Sequence changes in a minibinder against a DUF551 domain-containing protein

The target is a DUF551 domain-containing protein from Oscillospiraceae.

Target sequence: MNWINVNRITPKPFVSVLCRMPGEKPFPTVHEGYISDDGIWVVYGFKREPGEVTHWTDMPEYPGDEED

Starting binder sequence: SSEEEERIRRMIEEVVISSRGFLRLVRRLERAGMPEELREDVRKTKRNYRETITYLLEERADLMTEEQKRKLEEFYRLLSQ

A model of the two together, with the target as the first chain:
Amino acid sequence: MNWINVNRITPKPFVSVLCRMPGEKPFPTVHEGYISDDGIWVVYGFKREPGEVTHWTDMPEYPGDEED
Amino acid sequence: SSEEEERIRRMIEEVVISSRGFLRLVRRLERAGMPEELREDVRKTKRNYRETITYLLEERADLMTEEQKRKLEEFYRLLSQ
């Protein structure tokens, strides 16, 4: 899977993605979050400071995940 | 001080919410077959949460409600699986 640098491309706003926040511990780490249409990352419901989320990738999907 | 205690109470609330969110993410990743490239990331993230929960339970339990304490203890067990 390819991790995308947030400074190059950001995901569609309000879509859950996997994201990295490397500043807490030696890397890599993985979390679930989204970016708002204002460009603010939200991880587990908490707004993150600029630069805290460095990379993202699409949420891996189970083949039967066709529901909302 | 009361400012420090208030900050720690907010941190406890945040850790309770984000631990639950991360455990939900782990369940979703397991249903997706836990991509090999993510196994180490998940293991390290579990460890980070366990260390944070241990600190809070050992050092700041005086600032928790009983419900928060029970949740963090349960989350610790789940993060250890």
């Amino acid at each position: 899977m390819n991790w995308i640098n947030v400074n190059r491309i950001t995901p569609k706003p309000f879509v859950s993605v996997l994201c990295r926040m490397p500043g807490e511990k030696p890397f890599p780490t993985v979390h679930e979050g989204y970016i708002s249409d204002d460009g603010i990352w939200v991880v587990y419901g908490f707004k993150r400071e600029p630069g805290e989320v460095t990379h993202w990738t699409d949420m891996p999907e189970y083949p039967g995940d066709e529901e909302d | 001080s009361s400012e420090e205690e208030e900050r720690i109470r907010r941190m406890i609330e945040e850790v309770v919410i984000s631990s639950r969110g991360f455990l939900r993410l782990v369940r979703r990743l397991e249903r997706a077959g836990m991509p090999e490239e993510l196994r180490e990331d998940v293991r390290k993230t579990k460890r980070n949460y366990r260390e944070t929960i241990t600190y809070l339970l050992e050092e700041r339990a005086d600032l928790m409600t009983e419900e928060q304490k029970r949740k963090l203890e349960e989350f610790y067990r789940l993060l250890s699986q």

All structures and effects on binding are computational predictions, and none is a laboratory measurement.

The first variant is R10A/D41M. Binder Arg10 has no stable target contact, while Asp41, on helix 2, forms a salt bridge with target Arg20 and touches Pro28 and Val30. Predicted binding is improved. Met41 lies against target Trp3, Arg20 and Val30, and binder Leu38 and Tyr49 gain contacts with target Val30 and His31, respectively. A flexible nonpolar side chain may suit this patch better than a charge, although the changes are not tested separately. This variant becomes the parent sequence.

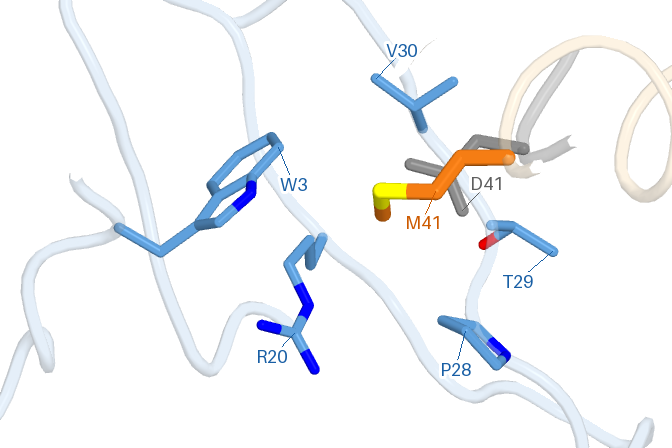
D41M with target Trp3, Arg20 and Val30, showing the old side chain in gray, the new one in orange and target residues in blue. In every panel, a dashed line is a polar contact in that particular model; the text goes by what most predictions agree on, which may be fewer bonds.

E14F/S18I alters helix 1, where Glu14 touches target Phe46 and pairs with Arg48, and binder Ser18 touches target Tyr44. Predicted affinity decreases sharply. Both new side chains keep their aromatic neighbors, but the salt bridge disappears and binder Phe22 leaves target Tyr44. Added hydrophobic bulk apparently does not offset these losses.

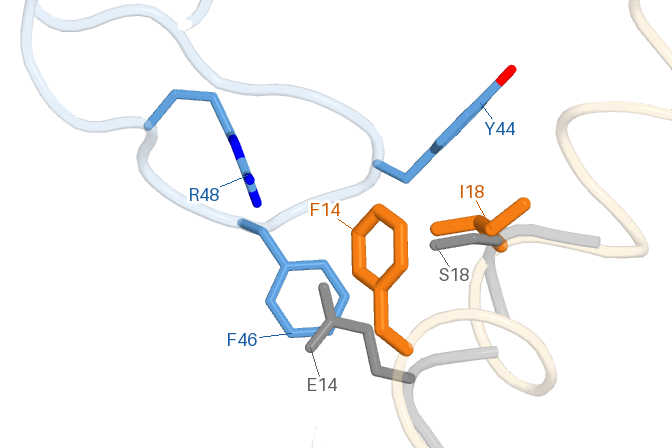
E14F/S18I with target Tyr44, Phe46 and Arg48.

V42F/T45L replaces Val42, which grazes target Val30, and Thr45, which touches target Thr29 and hydrogen-bonds to the Val30 backbone. The variant greatly underperforms in silico. No reliable binding mode is obtained, so new contacts cannot be assigned. Larger side chains may crowd the close approach of helix 2 to the target backbone.

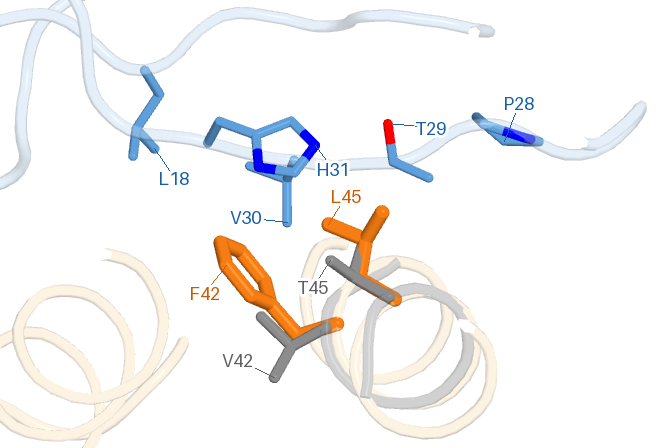
V42F/T45L overlaid on the parent pose, with target Thr29, Val30 and His31.

L29W/E37P changes Leu29, which rests on target Leu18 and Pro60, and Glu37, which hydrogen-bonds to target Trp3 and the Met1 backbone. Predicted binding is strongly reduced. Trp29 keeps the same neighbors, but Pro37 only brushes target Met1, the binder shifts, and its Leu25 loses target Leu18 and His31. Both the missing hydrogen bonds and the bulk of tryptophan may contribute.

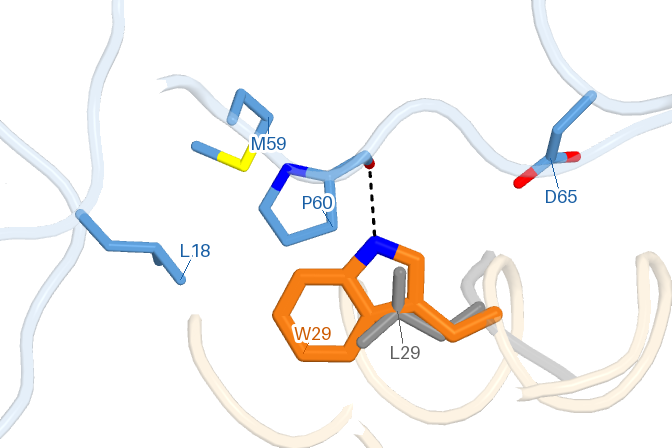
L29W with target Leu18, Met59 and Pro60, the parent binder overlaid on the variant's pose.

In I17V/L29V, two binder side chains are shortened: Ile17, which contacts target Phe46, and Leu29, which contacts target Leu18 and Pro60. The pair is expected to reduce affinity substantially. Val17 still reaches Phe46, whereas Val29 has no lasting contact, suggesting that valine is too short at position 29.

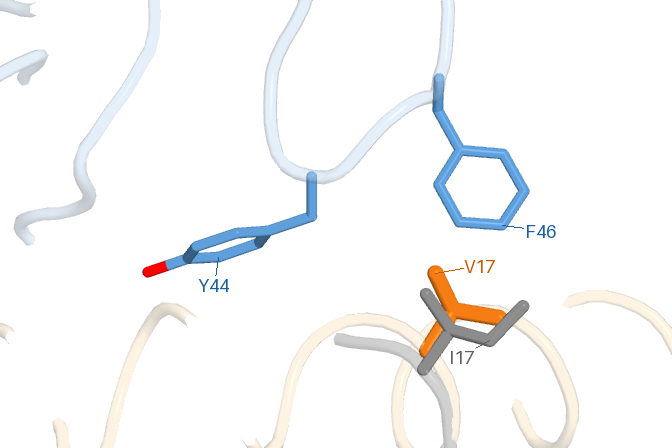
I17V with target Tyr44 and Phe46.

E14D/L25V shortens Glu14, the partner of target Arg48, and Leu25, which sits among target Leu18, His31, Glu32 and Met59. Predicted affinity decreases markedly. Asp14 touches target Phe46 but forms no salt bridge, and Val25 retains only target Glu32. Since charge and hydrophobic character are preserved, insufficient reach is a likely cause.

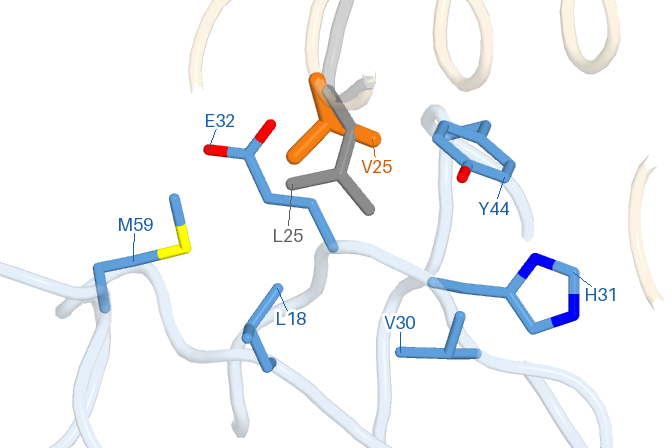
L25V with target Leu18, His31, Glu32 and Met59.

The next variant, L38K/Y49W, replaces Leu38, nestled against target Met1, Leu18 and Val30, and Tyr49, beside target His31. Predicted binding is greatly reduced, and the binder cannot be placed with confidence. A charge in this nonpolar patch is plausibly costly, though the larger ring at position 49 may also interfere.

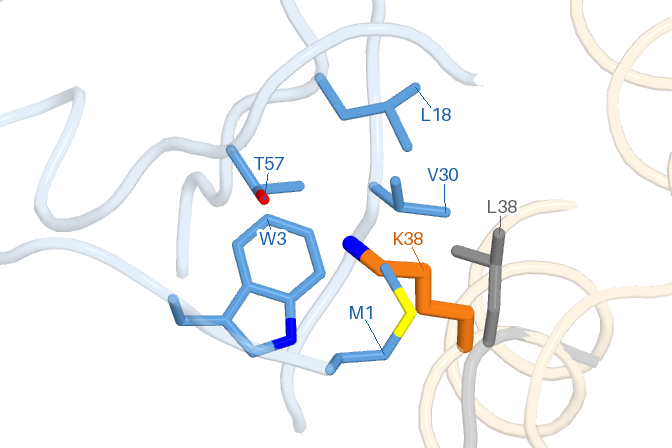
L38K overlaid on the parent pose, with target Met1, Leu18 and Val30.

L25K/R31F changes Leu25, in contact with target Leu18, His31, Glu32 and Met59, and Arg31, which has no consistent partner. In silico, it underperforms the parent sequence by a wide margin and yields no dependable complex. Although target Glu32 is nearby, lysine probably cannot replace the nonpolar packing of leucine.

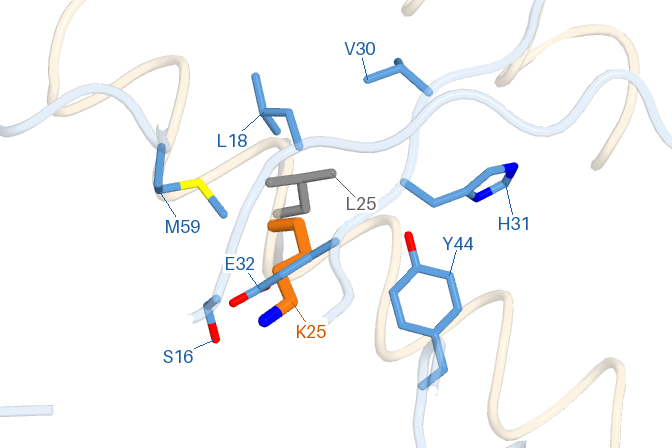
L25K overlaid on the parent pose, with target Leu18, Glu32 and Met59.

L25R/M41H puts arginine at the same leucine site and replaces Met41, which lies on target Trp3, Arg20 and Val30. Predicted affinity decreases steeply, leaving the binding mode uncertain. Both changes bring polar groups to packed positions, where shedding water may be unfavorable.

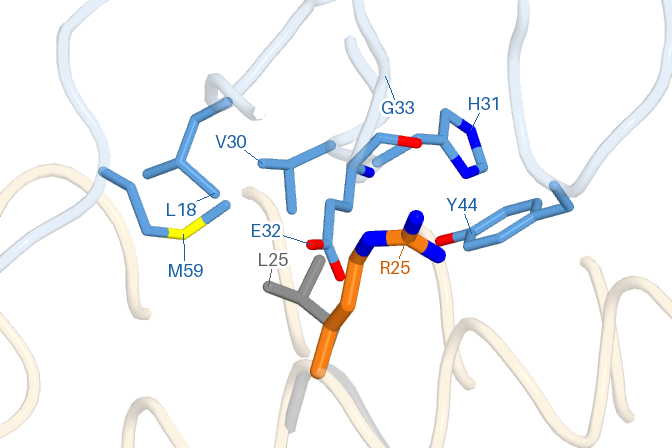
L25R overlaid on the parent pose, with target Leu18, His31, Glu32 and Met59.

L29F/E37Y substitutes aromatic residues for Leu29, next to target Leu18 and Pro60, and Glu37, hydrogen-bonded to target Met1 and Trp3. Predicted binding is much reduced. Phe29 keeps the leucine's partners and Tyr37 touches Met1, but the hydrogen bonds vanish, and binder Pro35 and Leu38 lose target Met1. The target's N-terminus seems better served by a carboxylate than by a ring.

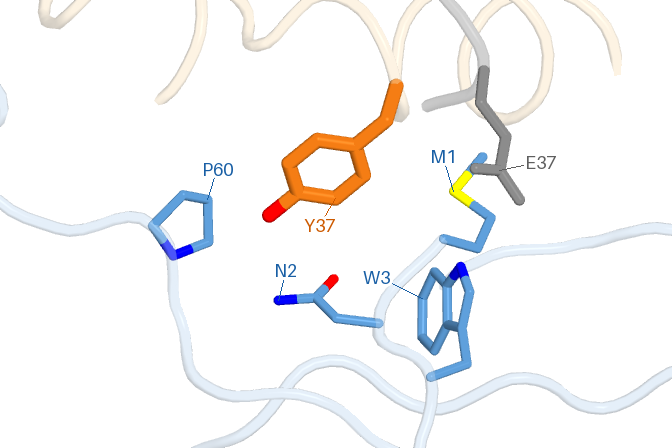
E37Y with target Met1, Asn2 and Trp3.

E14M/L25K removes the acid paired with target Arg48 and the leucine lying against target Leu18 and Met59. The combination is expected to reduce affinity greatly. No trustworthy pose emerges, but a lost salt bridge and a partly buried lysine are both plausible causes.

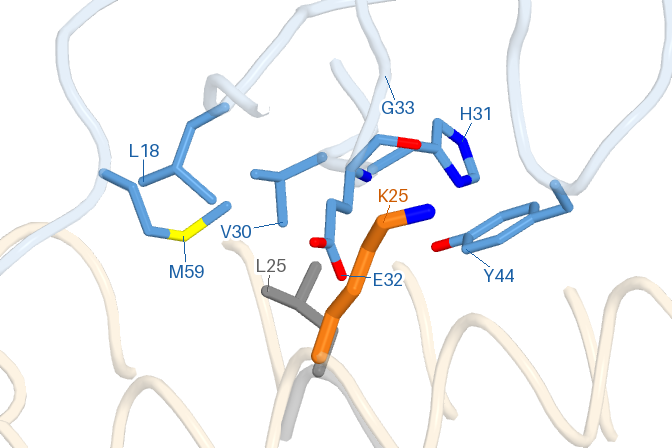
L25K overlaid on the parent pose, with target Leu18, Val30 and Met59.

R31W/T45I changes Arg31, without a regular target contact, and Thr45, hydrogen-bonded to the backbone of target Val30. This variant underperforms heavily in silico, and its placement is unresolved. Isoleucine is branched like threonine but is larger and has no hydroxyl, which may make it a poor match for the target backbone.

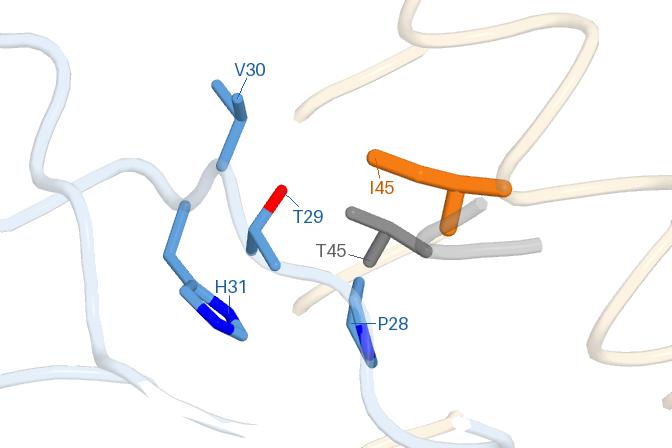
T45I with target Pro28, Thr29, Val30 and His31.

E14I/E51D alters two salt bridges, from binder Glu14 to target Arg48 and from binder Glu51 to target Lys25. Predicted affinity decreases sharply. Ile14 touches target Phe27 and Phe46, while Asp51 has no stable partner. The loss of both charge pairs probably outweighs the added nonpolar contact.

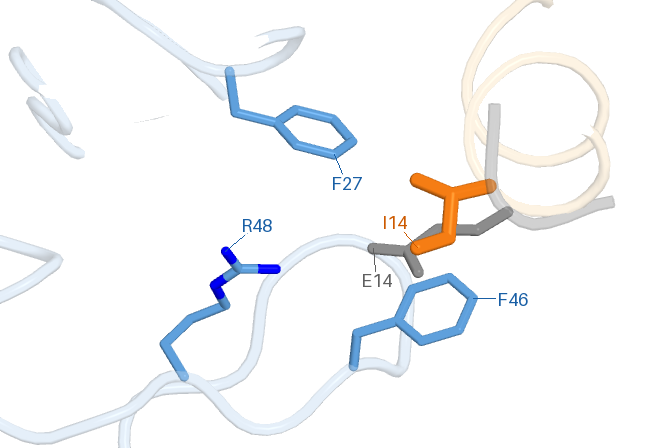
E14I with target Phe27, Phe46 and Arg48.

R28T/T45S replaces Arg28, salt-bridged to target Glu32 and Asp65, and Thr45, which meets target Thr29 and Val30. Predicted binding is reduced. Ser45 preserves the hydrogen bond to the Val30 backbone but not the Thr29 contact, and Thr28 only skims target Met59. The missing salt bridges, the missing methyl group or both may be responsible.

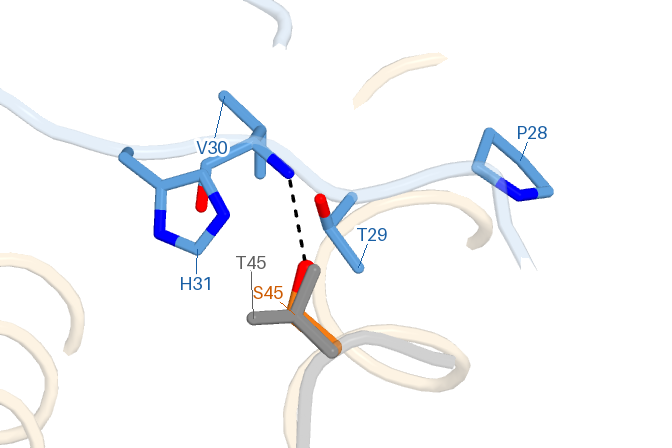
T45S with target Pro28, Thr29 and Val30.

E14A/E37N neutralizes Glu14, which contacts target Phe46 and Arg48, and Glu37, which contacts target Met1 and Trp3. A large decrease in predicted affinity follows. Ala14 keeps only Phe46, and Asn37 scarcely reaches Met1. As in earlier variants, the polar interactions of these glutamates appear hard to replace.

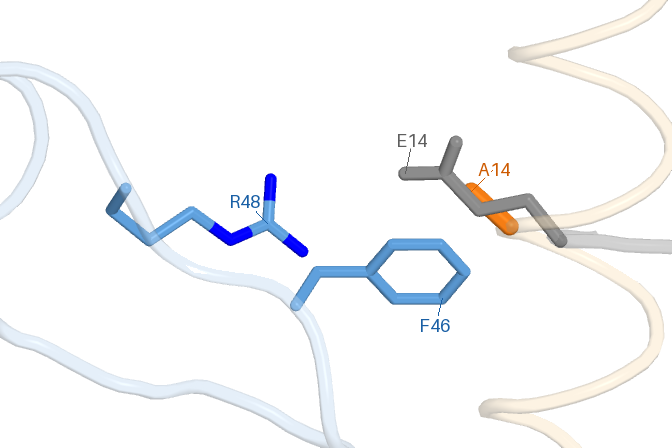
E14A with target Phe46 and Arg48.

L25K/Y49F changes two binder residues that touch target His31, with Leu25 also meeting target Leu18, Glu32 and Met59. Predicted binding is severely reduced, with no well-defined complex. Lys25 gives this result alongside three different second changes, which implicates the lysine without isolating it.

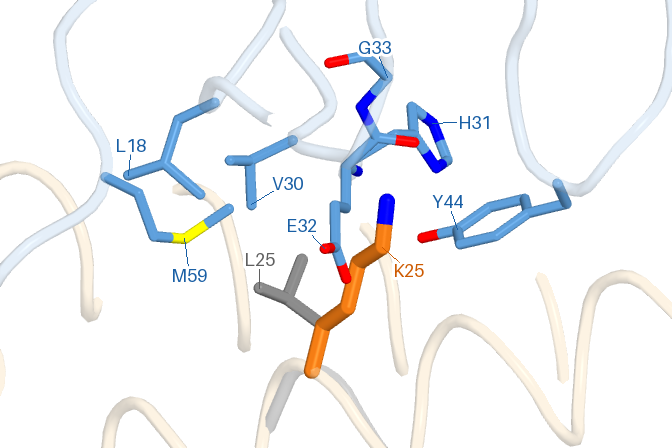
L25K overlaid on the parent pose, with target Leu18, His31 and Glu32.

I17V/M64V trims Ile17, which touches target Phe46, and replaces Met64, a binder loop residue with no stable target contact. Predicted affinity increases. Val17 retains Phe46, binder Glu14 gains target Phe27, and binder Thr45 gains target Pro28. Binder Met41 adds a backbone hydrogen bond to target Thr29, while binder Lys44 loses target Phe27. The helices may settle slightly differently, but the contacts do not show which change is responsible. Tolerance of Val17 here also points to L29V as the liability in I17V/L29V. Both I17V and M64V enter the parent sequence.

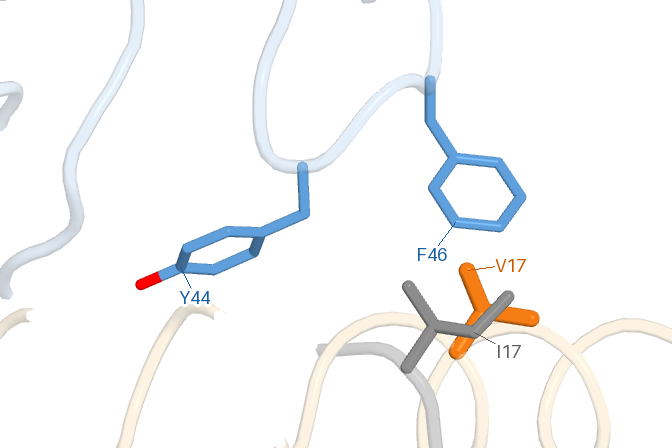
I17V beside target Tyr44 and Phe46.

E6R/K44A changes Glu6, which has no persistent target contact, and Lys44, which lightly touches target Pro28 and Thr29. Predicted binding is essentially unchanged. Ala44 grazes target Phe27 and Pro28, and nearby contacts rearrange, suggesting that both positions are peripheral. The parent sequence is retained.

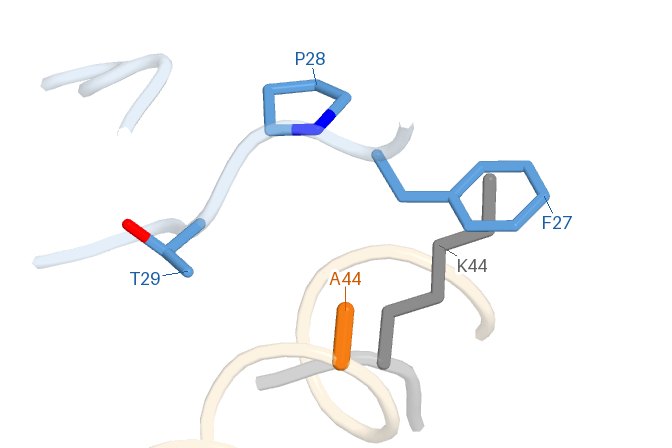
K44A with target Phe27, Pro28 and Thr29.

The best design overall carries R10A/I17V/D41M/M64V. It greatly outperforms the starting binder in silico, and its interface is predicted with confidence.

Final binder sequence: SSEEEERIRAMIEEVVVSSRGFLRLVRRLERAGMPEELREMVRKTKRNYRETITYLLEERADLVTEEQKRKLEEFYRLLSQ

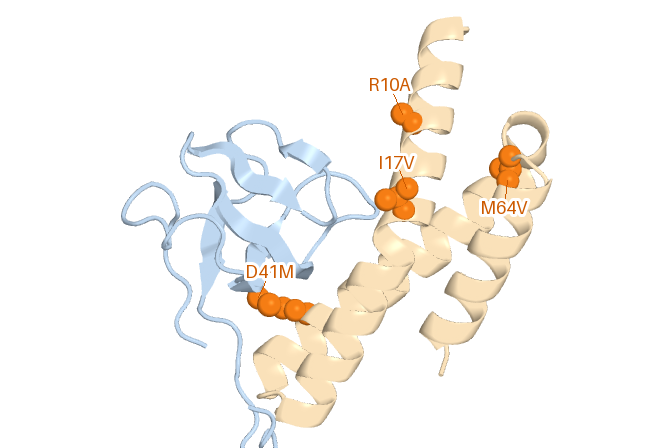
The final complex, with the target in pale blue, the binder in pale orange and side chains that differ from the start as orange spheres.

For this target, the predictions favor a nonpolar center, with leucines at binder positions 25, 29 and 38 around target Leu18, and methionine at 41 against target Trp3, Arg20 and Val30. Binder Val17, Ser18 and Phe22 cover target Phe46 and Tyr44. The favored polar contacts join binder Glu14 to target Arg48, Arg28 to target Glu32, Glu51 to target Lys25, Glu37 to target Met1 and Trp3, and Thr45 to the target backbone at Thr29 and Val30.

Because changes come in pairs, preferences at single positions remain inferences. Within that limit, the predictions disfavor positive charge at binder positions 25 and 38, shorter side chains at 25 and 29, aromatic bulk at 29, large nonpolar residues at 45, and replacement of the charged residues at the interface, even when aspartate preserves a glutamate's charge.